Substitutions in a minibinder against D-dopachrome decarboxylase

The target is D-dopachrome decarboxylase from Dermanyssoidea.

Target sequence: MPLCVLRTNLRHSAFGEDFHRLFSKCVADALNKPHEKVTVVLENEANMSRGGSKESTVWLTIESVGVFSAEKNKQISQTLRAHLRNLILVPENRVVITLRDLPKDELV

Starting binder sequence: SVEDELFRRVAELIRKVMKELEKNGNDEAAERAYEAGIELADDPDAVSEMIRLVEELAERYPDAREEIEELLRPLRAYRRARAQ

This is the structural model for those sequences.
Amino acid sequence: MPLCVLRTNLRHSAFGEDFHRLFSKCVADALNKPHEKVTVVLENEANMSRGGSKESTVWLTIESVGVFSAEKNKQISQTLRAHLRNLILVPENRVVITLRDLPKDELV
Amino acid sequence: SVEDELFRRVAELIRKVMKELEKNGNDEAAERAYEAGIELADDPDAVSEMIRLVEELAERYPDAREEIEELLRPLRAYRRARAQ
Repeated sequence: MPLCVLRTNLRHSAFGEDFHRLFSKCVADALNKPHEKVTVVLENEANMSRGGSKESTVWLTIESVGVFSAEKNKQISQTLRAHLRNLILVPENRVVITLRDLPKDELV
Repeated sequence: SVEDELFRRVAELIRKVMKELEKNGNDEAAERAYEAGIELADDPDAVSEMIRLVEELAERYPDAREEIEELLRPLRAYRRARAQ
């Protein structure tokens, strides 16, 4: 069950009406998980910065059981970044992705 | 709001035009359009500069002119909405 939080200082108008549906499918594709098991929280208009700059920034955190490893994470990140490029207008060097493996017993 | 809805449509169209340009091998034009869209998302007052860029790109890449020019109508509507 992927749990996703996308934090950004982008305005709500920067996101299409279908963003939740499209992004959930992108996560399901990248992790090879059922779309109906993906949870997404969008936290836009956040007061955030990167490198001391308040320019447009995204911090995507994904937690999931049994999909993340050092070997897989580079490809997963590349897939997620390709999808994000198609969904939001943020410079690639201002997108931070953190992937956190959950122990099975912590997802209750 | 009308302004938010127009910007949402502009952002969606920028991404579609970028993808079509990449598909057809116009990678430089796609990257310029994408970077301008990023600037517009960060600074709405950059809309006039983006309109000028879109006009330039349409002339420079005539095999993709129609696709690029689809941005002009919603961009001009967005500029008009912001001026109010």

All structures and binding outcomes here come from computation, and none is an experimental measurement.

The first variant is P44I. Pro44, in the binder's third helix, rests against the target's Arg11. Predicted affinity is lower, and the variant cannot be placed reliably on the target. Proline restricts the backbone as isoleucine does not, so the loss may reflect a change in the binder's local shape.

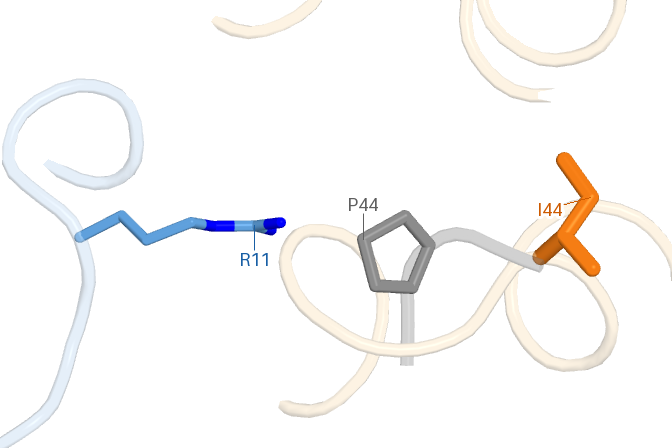
P44I laid onto the earlier design's pose near target Arg11, with the old side chain gray, the new one orange and target residues blue. Throughout, dashed lines are the polar contacts of just the one model drawn; some don't hold up in repeat predictions, and the text doesn't count them.

F7W/M18R changes the binder's first helix, where Phe7 touches target Ser13 and Ala14, and Met18 lies against target Arg85. The pair scores about level with the starting sequence, which remains the working design. Trp7 reaches the target's Arg11, Ser13 and Leu89, while Arg18 hydrogen bonds to Asn86 but sits near the like-charged Arg85. Binder Ala41 and Pro44 lose their contacts with Arg11, so gains and losses may cancel.

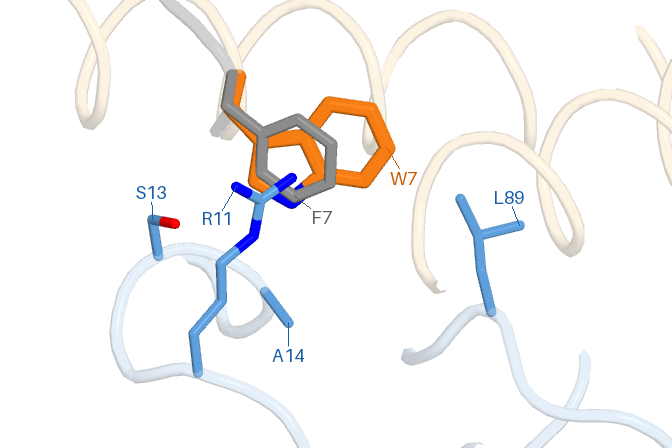
F7W with target Arg11, Ser13, Ala14 and Leu89.

E12R reverses a charge in the first helix, at a glutamate that only grazes target Gly16 and Glu17. The variant is predicted to bind worse and has no dependable docked arrangement. An arginine near Glu17 might seem attractive, and the contacts do not explain the result.

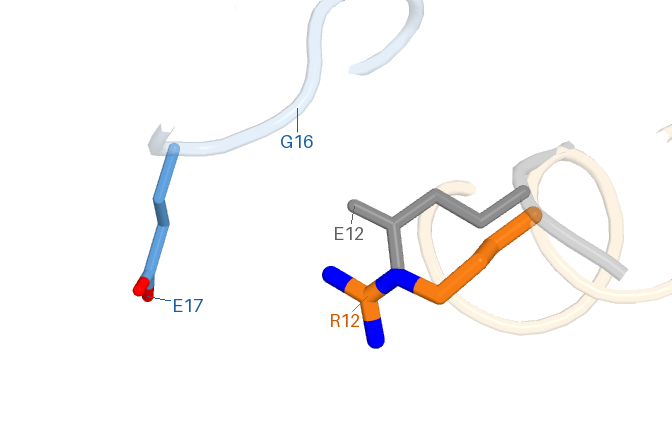
E12R with target Gly16 and Glu17.

I38V shortens a side chain in the second helix that fits against the target's Leu89, Val90 and Pro91. The substitution is predicted to be damaging, and the position of the binder becomes uncertain. Valine is only one methylene smaller, which suggests that this nonpolar loop needs the full reach of isoleucine.

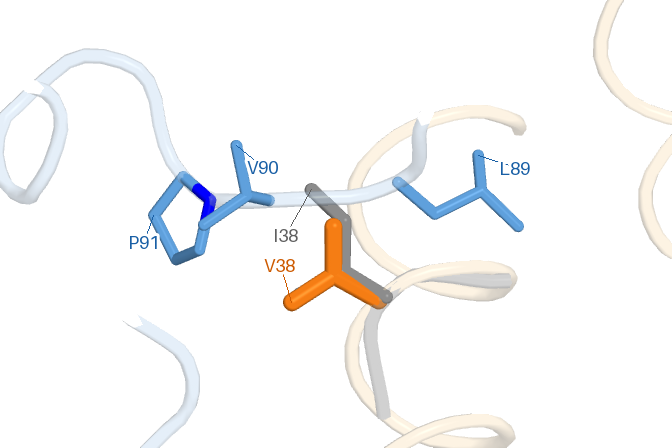
I38V with target Leu89, Val90 and Pro91.

In R15V, the residue replaced is a first-helix arginine lying across target Leu87 and Leu89. Predicted affinity is much higher, and this variant becomes the working design. Val15 contacts the target's Asn86 and Leu89, and binder Tyr34 gains a hydrogen bond to the backbone of target Ile88, although Pro44 leaves Arg11. A compact nonpolar group probably suits this leucine-rich surface better than a long, flexible, charged one.

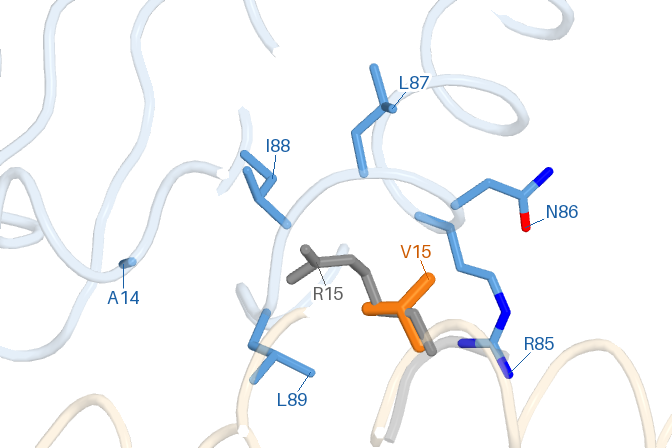
R15V with target residues including Asn86, Leu87 and Leu89.

R8M/E12G alters adjacent turns of the first helix. In the working design, Arg8 touches target Ser13, Phe15 and Gly16 and forms a salt bridge with Glu17, while binder Glu12 meets Gly16 and hydrogen bonds to the Glu17 backbone. The variant scores far below the working design, with no well-defined complex. Methionine cannot make the salt bridge, and glycine both removes a side chain and tends to destabilize helices. Either could be responsible.

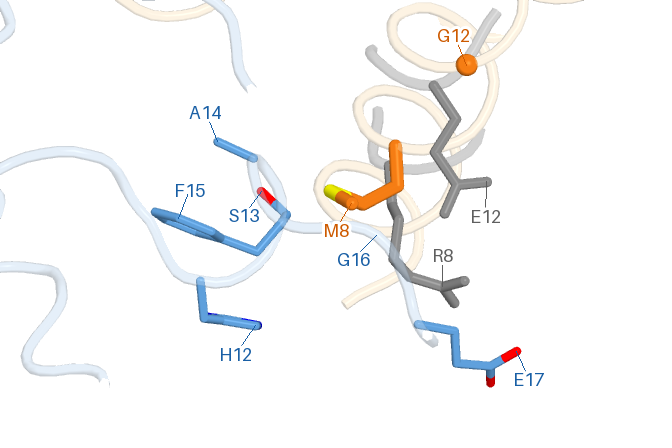
R8M/E12G laid onto the earlier design's pose, beside target His12 through Glu17.

Y34F removes a hydroxyl from the second helix. Tyr34 leans on target Arg85 and Leu89 and hydrogen bonds to the backbone of Ile88. The variant is predicted to bind much worse, and no convincing binding mode emerges. Since the ring is retained, the likely cause is the missing hydroxyl, which anchors the side chain to the target's main chain.

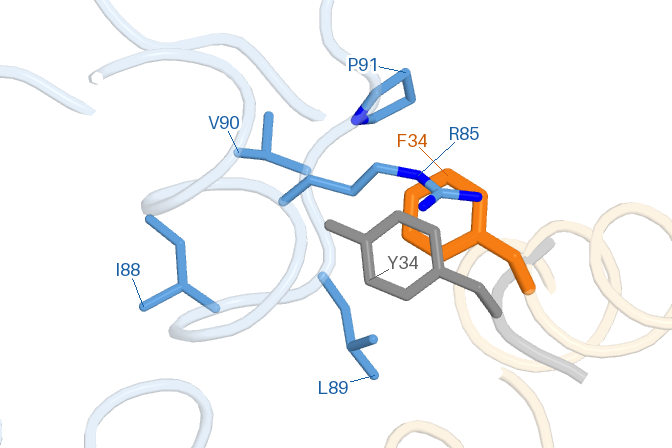
Y34F with target Arg85, Ile88, Leu89, Val90 and Pro91.

M18R/A41Q changes both helices. Met18 contacts target Arg85, and Ala41 only brushes the target's Leu10, Arg11 and Leu89. The pair is predicted to be strongly advantageous, and both substitutions join Val15 in the working design. Arg18 lies along Arg85 and hydrogen bonds to its backbone and to Asn86. Gln41 reaches Leu10 and hydrogen bonds to Ser56 and the Leu89 backbone. These polar links plausibly outweigh the neighboring positive charges and the loss of binder Glu22's salt bridge to Arg85, but this variant cannot apportion the credit.

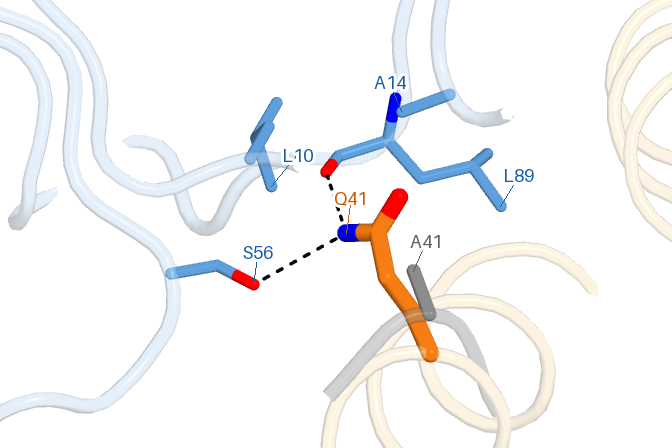
A41Q with target Leu10, Ala14, Ser56 and Leu89.

D27P replaces a second-helix aspartate that has no lasting contact with the target. The substitution is predicted to be tolerated, with essentially no change, and is not kept. Pro27 also stays clear of the target. It lies near the start of the helix, where proline is usually easiest to accommodate.

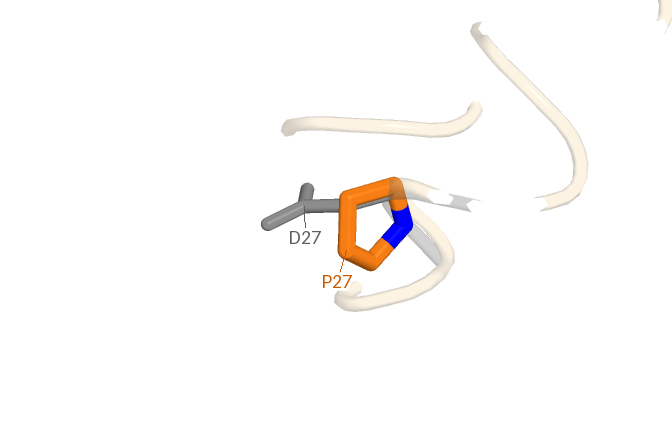
D27P, with no target residue close enough to be drawn.

A33V enlarges another second-helix residue without a steady target contact. Predicted affinity is higher, and Val33 enters the working design. The valine makes no persistent contact either, so the interface offers no explanation. An indirect effect on the seating of its neighbor Tyr34 is conceivable.

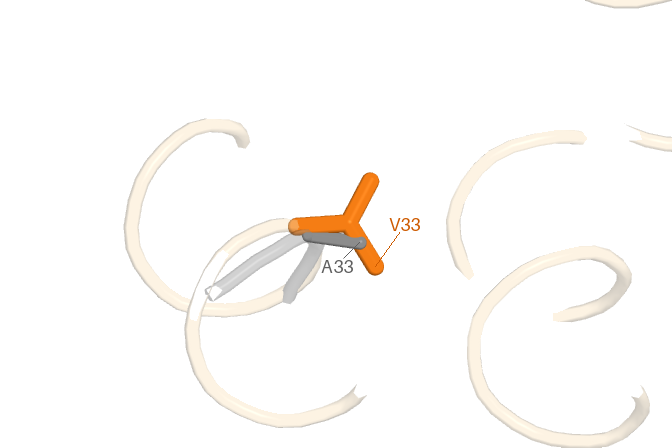
A33V, with no target residue close enough to be drawn.

R18M restores the original methionine in place of the arginine that hydrogen bonds to target Asn86 and the Arg85 backbone. This variant scores below the working design. Met18 still touches Arg85, and binder Glu22 regains its salt bridge, but the hydrogen bonds from position 18 disappear, as does the one between binder Gln41 and target Ser56. The reversal shows that Arg18 contributes to predicted binding in this background, probably through its hydrogen bonds. The separate contribution of Gln41 remains untested.

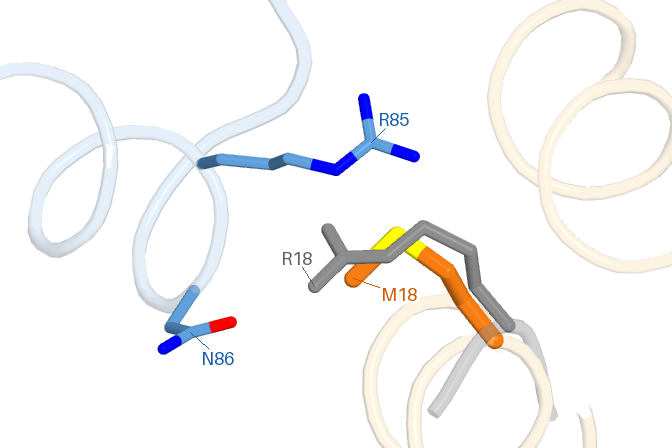
R18M with target Arg85 and Asn86.

V15R puts arginine back where valine now meets target Asn86. The variant is predicted to bind worse. Arg15 hydrogen bonds to the backbone of target Asn86 and Leu87 and touches Leu87 and Ile88, yet binder Arg18 loses its bond to the Arg85 backbone and binder Ala11 parts from Leu89. The long side chain seems to make its own contacts at the expense of its neighbors.

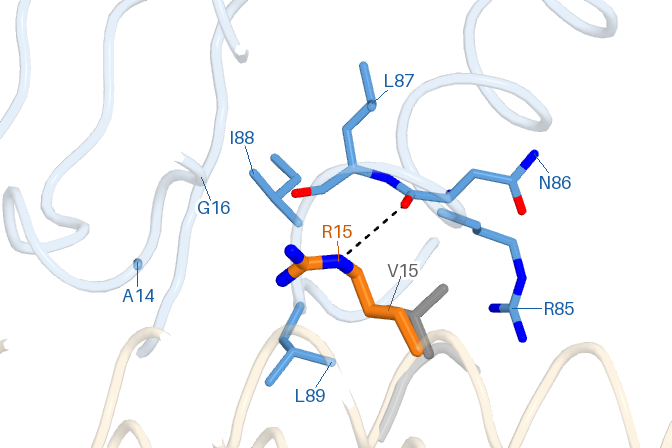
V15R with target residues including Arg85 through Leu89.

D42Y replaces a second-helix aspartate that hydrogen bonds to the side chain and backbone of target Ser56 while lying against the like-charged Glu55. Predicted affinity is lower. Tyr42 keeps contact with Glu55, but neither it nor binder Gln41 bonds to Ser56. Relief of charge repulsion apparently does not repay the loss of a short, well-placed hydrogen bond acceptor.

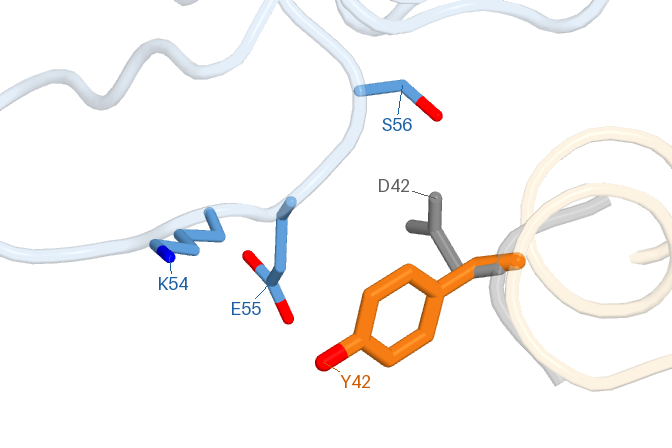
D42Y with target Lys54, Glu55 and Ser56.

A11M lengthens a first-helix residue that sits against target Leu89. The change is predicted to be severely damaging. Met11 still touches Leu89, and binder Phe7 and Glu12 pick up contacts along the target loop from Arg11 to Gly16, but Gln41 loses its bond to Ser56. The rearrangement suggests that there is little room here and that methionine shifts the binder.

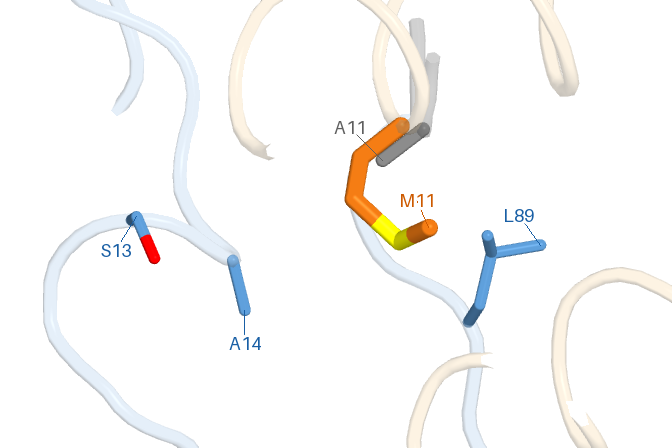
A11M with target Ser13, Ala14 and Leu89.

Y34P replaces the tyrosine that contacts target Arg85 and Leu89 and now hydrogen bonds to the backbone of both Ile88 and Val90. The variant scores far below the working design and finds no reliable placement. Proline removes ring and hydroxyl together, and probably distorts the middle of the helix. As with phenylalanine, the side chain can no longer bond to the target backbone.

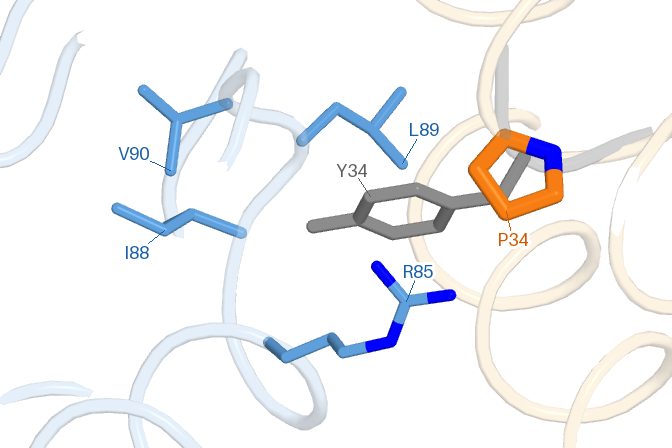
Y34P laid onto the earlier design's pose, with target Arg85, Ile88, Leu89 and Val90.

I14W introduces an indole ring in place of a first-helix isoleucine that also contacts target Leu89. Predicted affinity is much lower. Trp14 scarcely reaches Leu89, and binder Ala11 loses that contact, while Gln41 and Asp42 loosen from target Ser56 and Glu55, respectively. The ring is probably too large to fit, disturbing both helices.

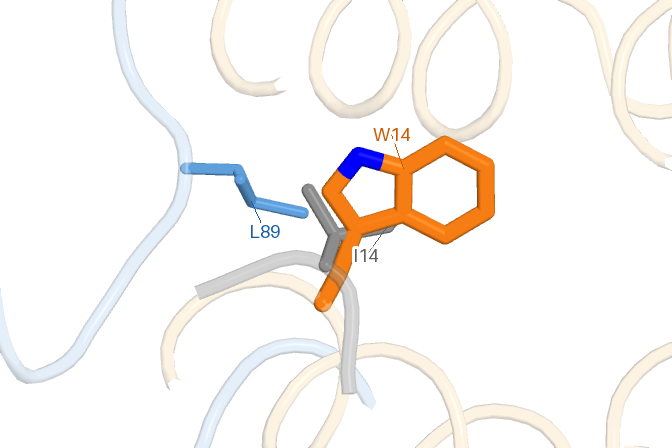
I14W with target Leu89.

F7Q puts a polar side chain in place of the phenylalanine resting on target Ser13. The variant is predicted to bind worse. Gln7 hydrogen bonds to Ser13 and binder Asp4 to target His12, but binder Gln41 and Asp42 draw away from target Leu10 and Glu55. Exposed hydrogen bonds compete with water and may be worth less than the cover of an aromatic ring, consistent with the earlier neutral result for the pair containing Trp7.

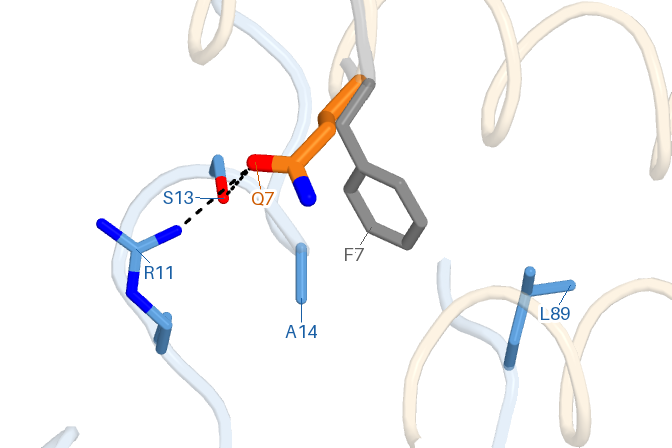
F7Q with target Arg11, Ser13, Ala14 and Leu89.

R18I/D42W replaces the binder arginine bonded to target Arg85 and Asn86, and the aspartate bonded to target Ser56. The combination is predicted to be very damaging. Ile18 makes only a glancing contact with Leu89, and Trp42 lies against Glu55 without bonding to Ser56. Binder Tyr34 and Gln41 also lose their bonds to Ile88 and Ser56. Both substitutions probably contribute, since each removes hydrogen bonds, although neither is tested alone.

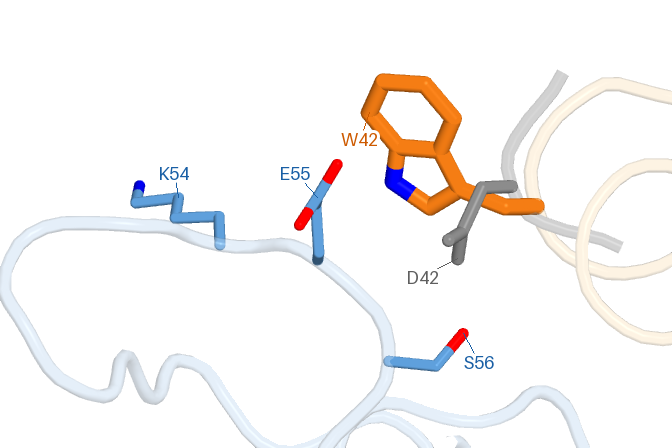
D42W with target Lys54, Glu55 and Ser56.

The best design overall carries R15V, M18R, A33V and A41Q. It is predicted to bind far better than the starting sequence, with a confidently modelled interface.

Final binder sequence: SVEDELFRRVAELIVKVRKELEKNGNDEAAERVYEAGIELQDDPDAVSEMIRLVEELAERYPDAREEIEELLRPLRAYRRARAQ

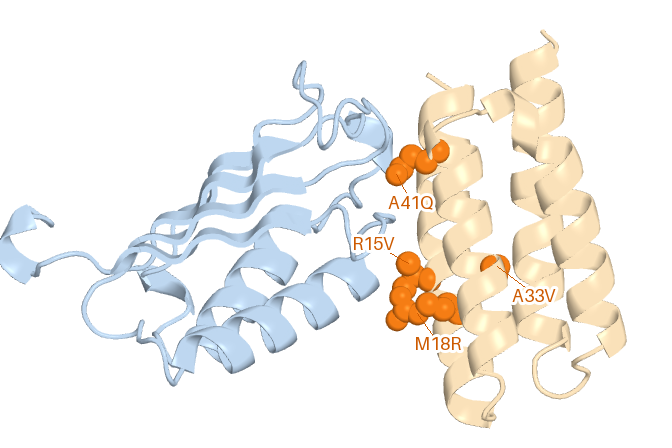
The final complex, with the target pale blue, the binder pale orange and side chains that differ from the start shown as orange spheres.

The predictions favor a binder that fits closely around the target's Leu89 and the stretch from Arg85 to Pro91. That calls for aliphatic side chains of the proper size: small at binder position 11, isoleucine at 14 and 38, and compact at 15. Tyrosine at 34 supplies both a ring and a hydroxyl for the target backbone. Valine is preferred to alanine at 33, for reasons the contacts do not reveal.

Around this center, the predictions favor polar side chains that can reach specific partners: Arg18 for target Arg85 and Asn86, Asp42 for Ser56, and probably Gln41 for Ser56 and the Leu89 backbone. Along the target loop from Arg11 to Glu17, they favor keeping an aromatic residue at binder position 7, together with Glu12, Pro44 and probably Arg8. The changes to avoid are added bulk at 11 and 14, a shorter side chain at 38, loss of the Tyr34 hydroxyl, and replacement of Arg18 or Asp42 merely to remove a like-charge pairing.